The target was a DUF3343 domain-containing protein from a Bacilli bacterium, possibly a single domain of it, with the sequence: MHSESLKLLITFPTISDAIALEKYCHLHNIPGRLIPTPRKYSSGCGHAWCTELDYREDIIQLMDKYQIDYDGIYEYI

The starting design was a 72-residue minibinder with the sequence: GRLSEEEREEIREIIRRYGPLLYRYYMRKYGGDDPEALRRLFRELINIFLPVDDEQLAEAYREFLRFIGLLQ

Predicted starting complex, target first:
């Protein structure tokens, strides 16, 4: 049985925004990955960034710095 | 201009990693009926990682189309 833990999920208006965030997270050693957007969130671009909750502020700062648009930030199981 | 061998290798990796995501997004949003949108989306994808001019884009775009099965 898998351990259940909350993750940080970020959704995007375009796929370009999603891919840009993955690039800059990689460059700044922030772990995570793009996953298909879970059905219960707004559809946006169809992929979302999933990472640990601890990185919330780091990711907000990256998106502001690199002008990456997002639709929402959620806690996801 | 022309792509260096290093740039070609980088573009192949970008296509392998993100090409399927880009194509699924294109099919969902545009219904597969807007070739100019697909080319623009591909330019946006590549430009996240490296700048390309129109000649370089055309070379890279042919590789992408072959990868997703739209070019023989």
């Amino acid at each position: 049985m898998h351990s259940e833990s909350l993750k940080l999920l970020i959704t995007f208006p375009t796929i370009s925004d999603a891919i840009a965030l993955e690039k800059y997270c990689h460059l700044h050693n922030i772990p995570g990955r793009l996953i298909p957007t879970p059905r219960k969130y707004s559809s946006g671009c169809g992929h979302a960034w999933c990472t640990e909750l601890d990185y919330r502020e780091d990711i907000i700062q990256l998106m502001d710095k690199y002008q990456i648009d997002y639709d929402g930030i959620y806690e996801y199981i | 201009g022309r792509l260096s061998e290093e740039e070609r290798e980088e573009i192949r990796e970008i296509i392998r990693r993100y090409g399927p995501l880009l194509y699924r997004y294109y099919m969902r949003k545009y219904g597969g009926d807007d070739p100019e949108a697909l080319r623009r989306l591909f330019r946006e994808l590549i430009n996240i990682f490296l700048p390309v001019d129109d000649e370089q884009l055309a070379e890279a775009y042919r590789e992408f189309l072959r990868f997703i099965g739209l070019l023989q």

The site comprised a helical face of the target (Ile15, Ser16, Ile19, Ala20, Glu22 and Lys23), the loop residues Pro13 and Thr14, a second loop running from Ser42 to Gly46, and His47 on a strand. All structures and binding outcomes described here were computed, and none was measured.

The binder met this site with two helices. On helix 1, Arg17 formed a salt bridge with target Glu22, and Tyr18 hydrogen-bonded to that glutamate while lying against it and Ile19. Further along, Leu21 rested on target Ile15 and His47, Tyr25 covered Thr14, Ile15 and Cys45, and Arg28 hydrogen-bonded to the Cys45 backbone. On helix 2, Glu44 hydrogen-bonded to target Ser16, and Leu45, Ile48 and Phe49 gathered around Ile19. Ile48 also touched Ser16, Ala20 and Lys23, with a backbone hydrogen bond to the lysine, which Phe49 contacted too. Each mutant was compared with the parent sequence, meaning the best design up to that point.

With L45Q, predicted affinity fell sharply. Binder Leu45 had sat against target Ile19, whereas the glutamine mutant could not be placed reliably on the target. Glutamine is similar in size but ends in an amide that needs hydrogen-bond partners, which an isoleucine side chain cannot supply. This suggested that the position needed to be nonpolar.

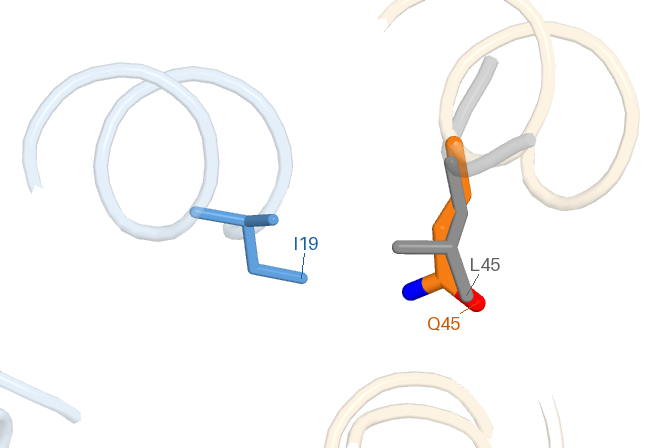
The L45Q swap beside target Ile19, with the old side chain in gray, the new one in orange and target residues in blue. In every panel, a dashed line is a polar contact in that particular model; the text follows the consensus of the predictions, so the two can differ.

P20H/E44N/I48V was predicted to bind more weakly. On binder helix 2, Asn44 only grazed target Ser16, without the hydrogen bond that glutamate had made. Val48, one carbon smaller than isoleucine, kept Ala20 and Lys23 but no longer lay against Ser16 or Ile19. Position 20 on helix 1 had no lasting target contact as either residue. The shorter side chains may have loosened helix 2, although no single swap could be blamed.

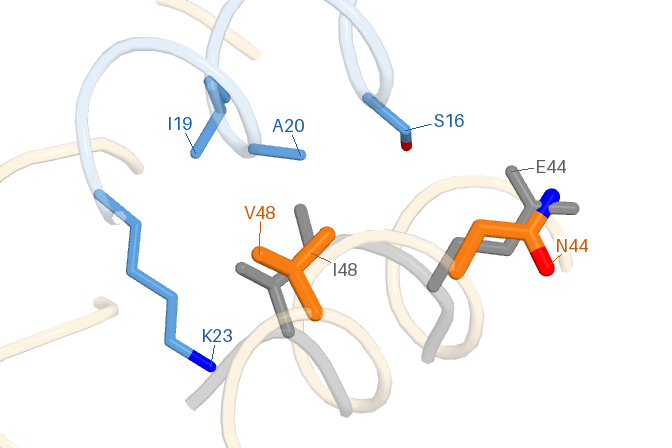
The I48V and E44N swaps with target Ser16, Ile19, Ala20 and Lys23.

F49T made the binder far less likely to bind, by the model. Phe49 on helix 2 had spread its ring over target Ile19 and Lys23, and with threonine there was no dependable bound arrangement. A small, partly polar side chain presumably could not cover the isoleucine and the aliphatic stem of the lysine.

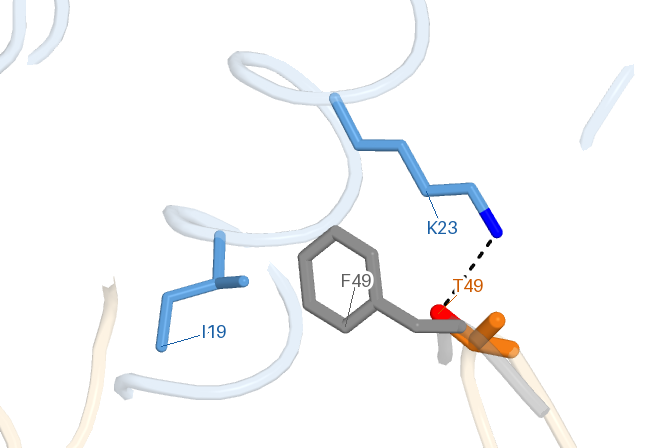
The F49T swap with target Ile19 and Lys23.

Predicted affinity fell for K29R/I48V. Binder position 29, on helix 1, kept its positive charge and made no steady contact before or after. Val48 retained the backbone hydrogen bond to target Lys23 but nestled only against Ala20, and binder Glu44 lost its hydrogen bond to Ser16. Thinner contact along helix 2 was a plausible cause in this background.

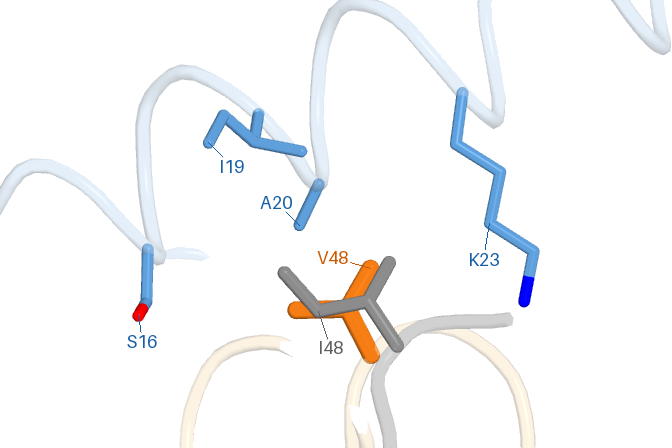
The I48V swap with target Ser16, Ile19, Ala20 and Lys23.

The mutant R28W/L45F/F49D was predicted to bind much more weakly, and its position on the target was uncertain. Tryptophan replaced the binder arginine that had bonded to the target Cys45 backbone, a bulkier ring replaced Leu45, and a carboxylate took over from Phe49 beside target Ile19. The loss of Phe49 agreed with the F49T result, but any of the three could have contributed.

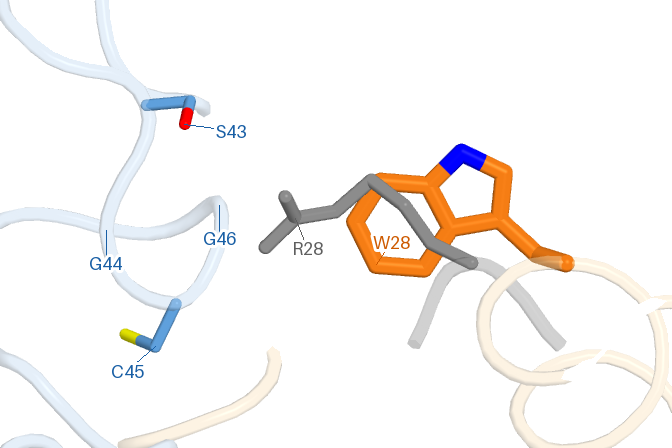
The R28W swap near target Ser43, Gly44, Cys45 and Gly46, with the mutant laid onto the earlier design's pose.

E10I/I48V was less likely to bind, by the model. Position 10 on binder helix 1 lay outside the interface as either residue. Val48 touched target Ser16 and Ala20 and kept its backbone bond to Lys23, but again missed Ile19. Target Glu22 also lost its salt bridge with binder Arg17 and its packing against Tyr18. Valine had now appeared in three unfavorable mutants, though never alone.

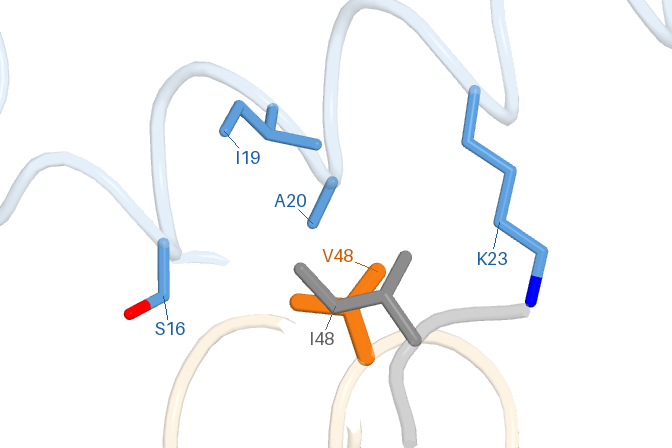
The I48V swap shown against target Ser16, Ile19, Ala20 and Lys23.

With L41E, predicted affinity rose. Leu41 on binder helix 2 had made no regular contact with the target, and the glutamate merely brushed Ser16. Meanwhile binder Tyr18 stopped packing against target Glu22, and Glu44 lost its hydrogen bond to Ser16. The contacts therefore did not explain the gain, though a polar residue may have suited the rim of the interface better. This mutant became the parent sequence.

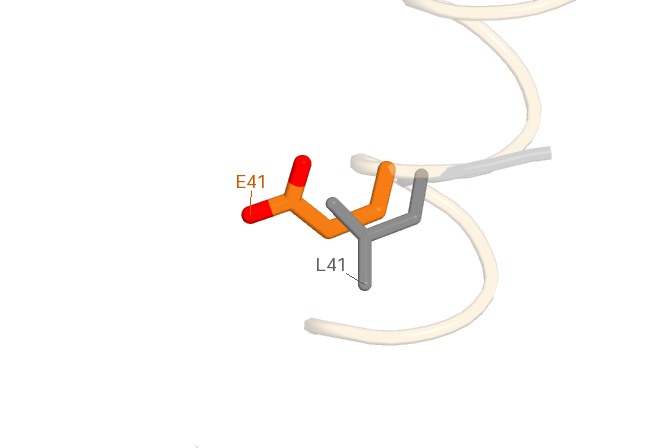
The L41E swap, with no target residue close enough to be drawn.

R24A/K29R/I48V was predicted to bind more tightly than that parent. Positions 24 and 29 on binder helix 1 had no lasting target contacts before or after, and Val48 was again limited to target Ala20 and the backbone bond with Lys23. However, binder Arg28 now lay against target Gly46, and Leu45 gained a backbone hydrogen bond to Ser16. Since K29R/I48V had been unfavorable earlier, the difference lay in R24A, the Glu41 background or both, perhaps through a slight reseating of the helices. All three swaps were carried into the parent sequence.

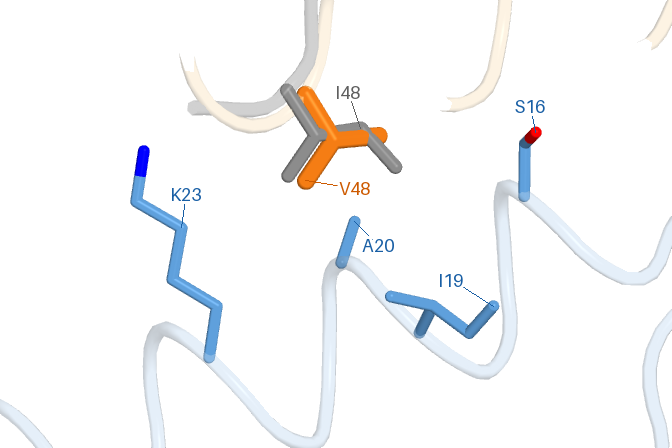
The I48V swap among target Ser16, Ile19, Ala20 and Lys23.

Predicted affinity dropped steeply with L21D/R28N/E44Y. On binder helix 1, Asp21 scarcely reached target Ile15 and His47, where leucine had fitted closely, and Asn28 gave up the arginine's contact with Gly46. On helix 2, Tyr44 gained contact with target Ser16 and Asp17 and hydrogen-bonded to the latter. Those additions apparently could not offset a charge beside Ile15 and a shortened side chain at the loop, although the swaps were not separated.

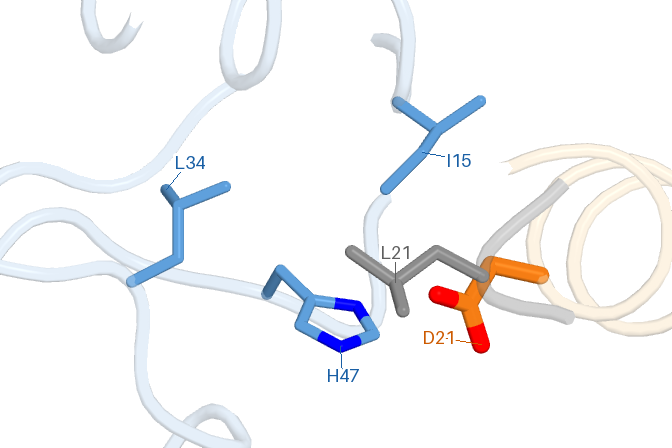
The L21D swap with target Ile15, Leu34 and His47.

L22E/L45M/V48D was far less likely to bind, by the model, which found no convincing placement for it. In the parent, binder Leu22 on helix 1 had lightly touched target Ile15, Leu45 had rested on Ile19, and Val48 on Ala20. Methionine preserved hydrophobic character, but the other two swaps brought carboxylates toward nonpolar surface. The cost of stripping water from those charges was a likely contributor.

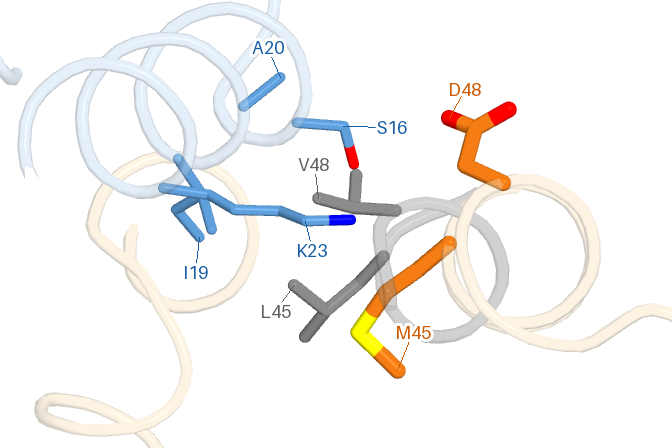
The V48D and L45M swaps near target Ser16, Ile19, Ala20 and Lys23, with the mutant laid onto the earlier design's pose.

For Y18W/Y25Q, both on binder helix 1, predicted affinity fell a long way. Trp18 lay against target Ile19 and Glu22 and reached Leu34, but lost the tyrosine's hydrogen bond to Glu22. Gln25 kept Cys45 and bonded to the Gly46 backbone, while leaving Thr14 and Ile15 uncovered. Binder Arg29 gained a hydrogen bond to the target Pro13 backbone, and Arg28 came away from Gly46. The new backbone bonds seemed a poor exchange for what the tyrosines had provided.

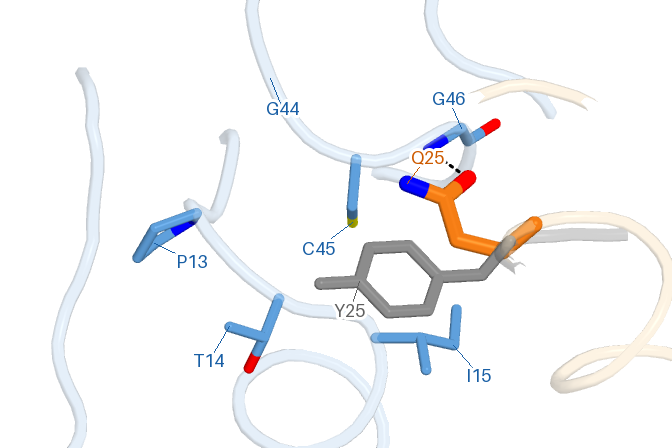
The Y25Q swap with target Pro13, Thr14, Ile15, Gly44, Cys45 and Gly46.

The mutant L21Q/Y25F was predicted to bind more weakly. Binder Phe25 covered target Thr14, Ile15 and Cys45 as tyrosine had, so the ring sufficed for those contacts. Gln21 stayed on Ile15 but lost His47. Elsewhere, binder Arg29 bonded to the Pro13 backbone, while the Arg17 salt bridge to Glu22 and the Arg28 contact with Gly46 disappeared. The polar swap at position 21 was the more obvious suspect, but a role for the tyrosine hydroxyl could not be excluded.

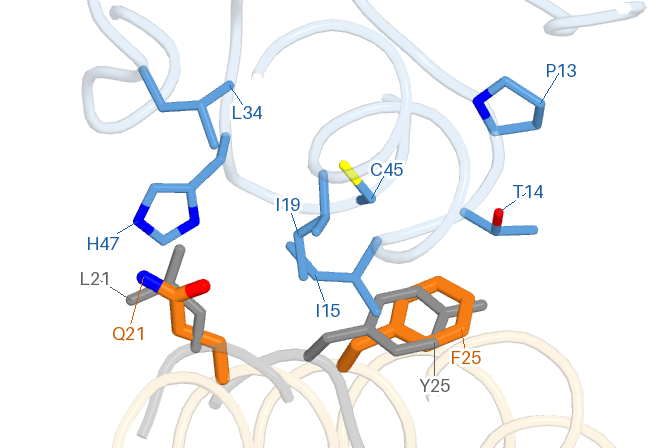
The Y25F and L21Q swaps with target Pro13, Thr14, Ile15, Ile19, Leu34, Cys45 and His47.

E44G/F49W lowered predicted affinity greatly, and the contacts offered little explanation. On binder helix 2, position 44 still only skimmed target Ser16, and Trp49 lay on Ile19 and Lys23 as phenylalanine had. Binder Val48 gained packing against Lys23, while Arg28 lost Gly46. Glycine may have destabilized the helix, or the larger indole may have fitted less well.

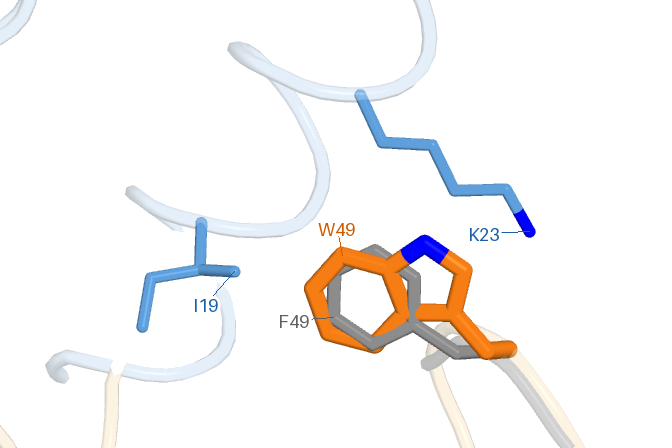
The F49W swap with target Ile19 and Lys23.

Y25L/E44T/V48W was predicted to bind far more weakly, and no trustworthy complex emerged. Leucine removed the binder ring that had covered target Thr14, Ile15 and Cys45, and threonine, a poor helix former, replaced the glutamate near Ser16. Tryptophan may also have been too large for the space that Val48 had occupied against target Ala20. The individual effects remained unresolved.

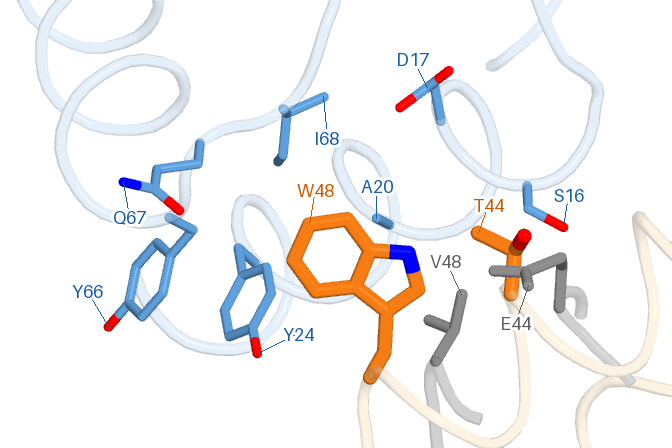
The V48W and E44T swaps with target Ser16, Asp17, Ala20, Tyr24, Tyr66, Gln67 and Ile68.

With V48F/F49E, binding became much less likely, by the model, and the binder had no well-defined position on the target. The swaps put a bulky ring where Val48 had met target Ala20 and a charge where Phe49 had covered Ile19 and Lys23. Glutamate could in principle pair with the lysine, but the result was consistent with nonpolar coverage mattering more, with crowding at position 48, or with both.

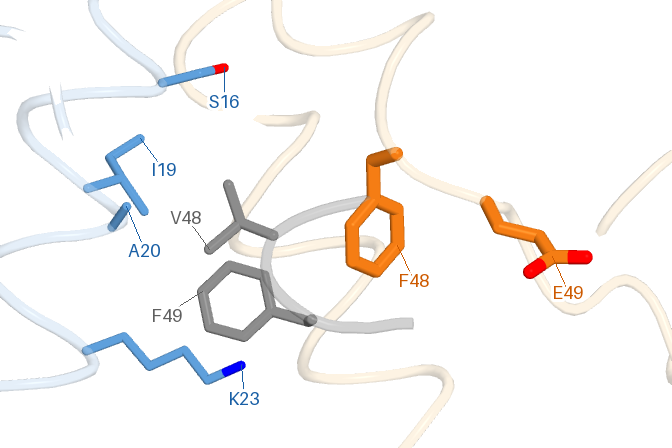
The V48F and F49E swaps near target Ser16, Ile19, Ala20 and Lys23, with the mutant laid onto the earlier design's pose.

P20H/L71P raised predicted affinity. Neither binder position 20, in helix 1, nor position 71, in the terminal loop, touched the target consistently before or after, so direct contacts did not account for the gain. Removing a proline may have made the helix more regular. However, P20H had also appeared in an unfavorable mutant and was never tried alone. Both swaps were retained.

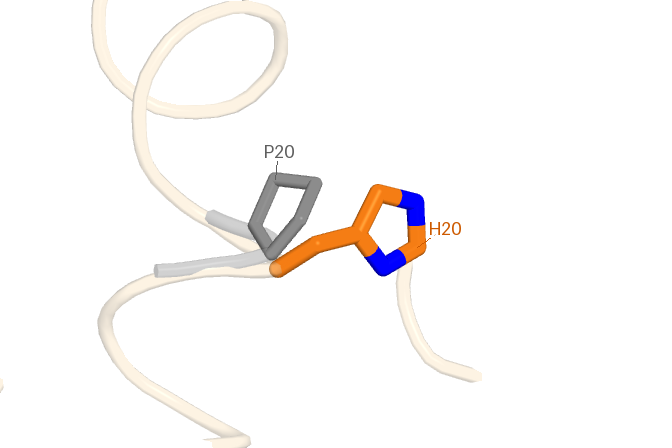
The P20H swap, with no target residue near enough to be drawn.

This mutant was the best design overall and was predicted to bind far more tightly than the start. It carried P20H/R24A/K29R/L41E/I48V/L71P and had the sequence: GRLSEEEREEIREIIRRYGHLLYAYYMRRYGGDDPEALRREFRELINVFLPVDDEQLAEAYREFLRFIGLPQ

Its interface was modelled with confidence and kept most of the original contacts. Binder Arg28 now hydrogen-bonded to the backbone of target Ser42 and Gly44 and lay against Gly46, while Leu21 rested mainly on His47. Of the retained swaps, only I48V altered an original contact residue.

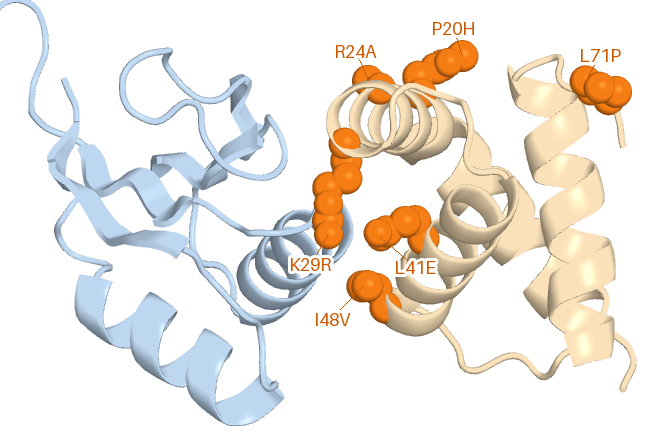
The whole final complex, with the target in pale blue, the binder in pale orange and the side chains that differ from the start as orange spheres.

Taken together, the predictions favored a binder that covered the target's Ile19 and Ile15 region with nonpolar side chains and made polar bonds around it. Leu45 and Phe49 at target Ile19 had the clearest support, since a single polar swap at either caused a large predicted loss. Evidence from combined swaps also favored leucine at binder position 21 near Ile15 and His47, an aromatic ring at 25 over Thr14, Ile15 and Cys45, and a compact aliphatic residue at 48 against Ala20. The favored polar partners were Arg17 and Tyr18 for target Glu22, and the long Arg28 for the backbone of the target loop, with glutamate preferred to leucine at the peripheral position 41. The predictions argued against charged or polar residues on the hydrophobic patch and, less conclusively, against large rings at 48, tryptophan at 18 or 49, and glycine at 44, even when the contacts looked intact or more extensive.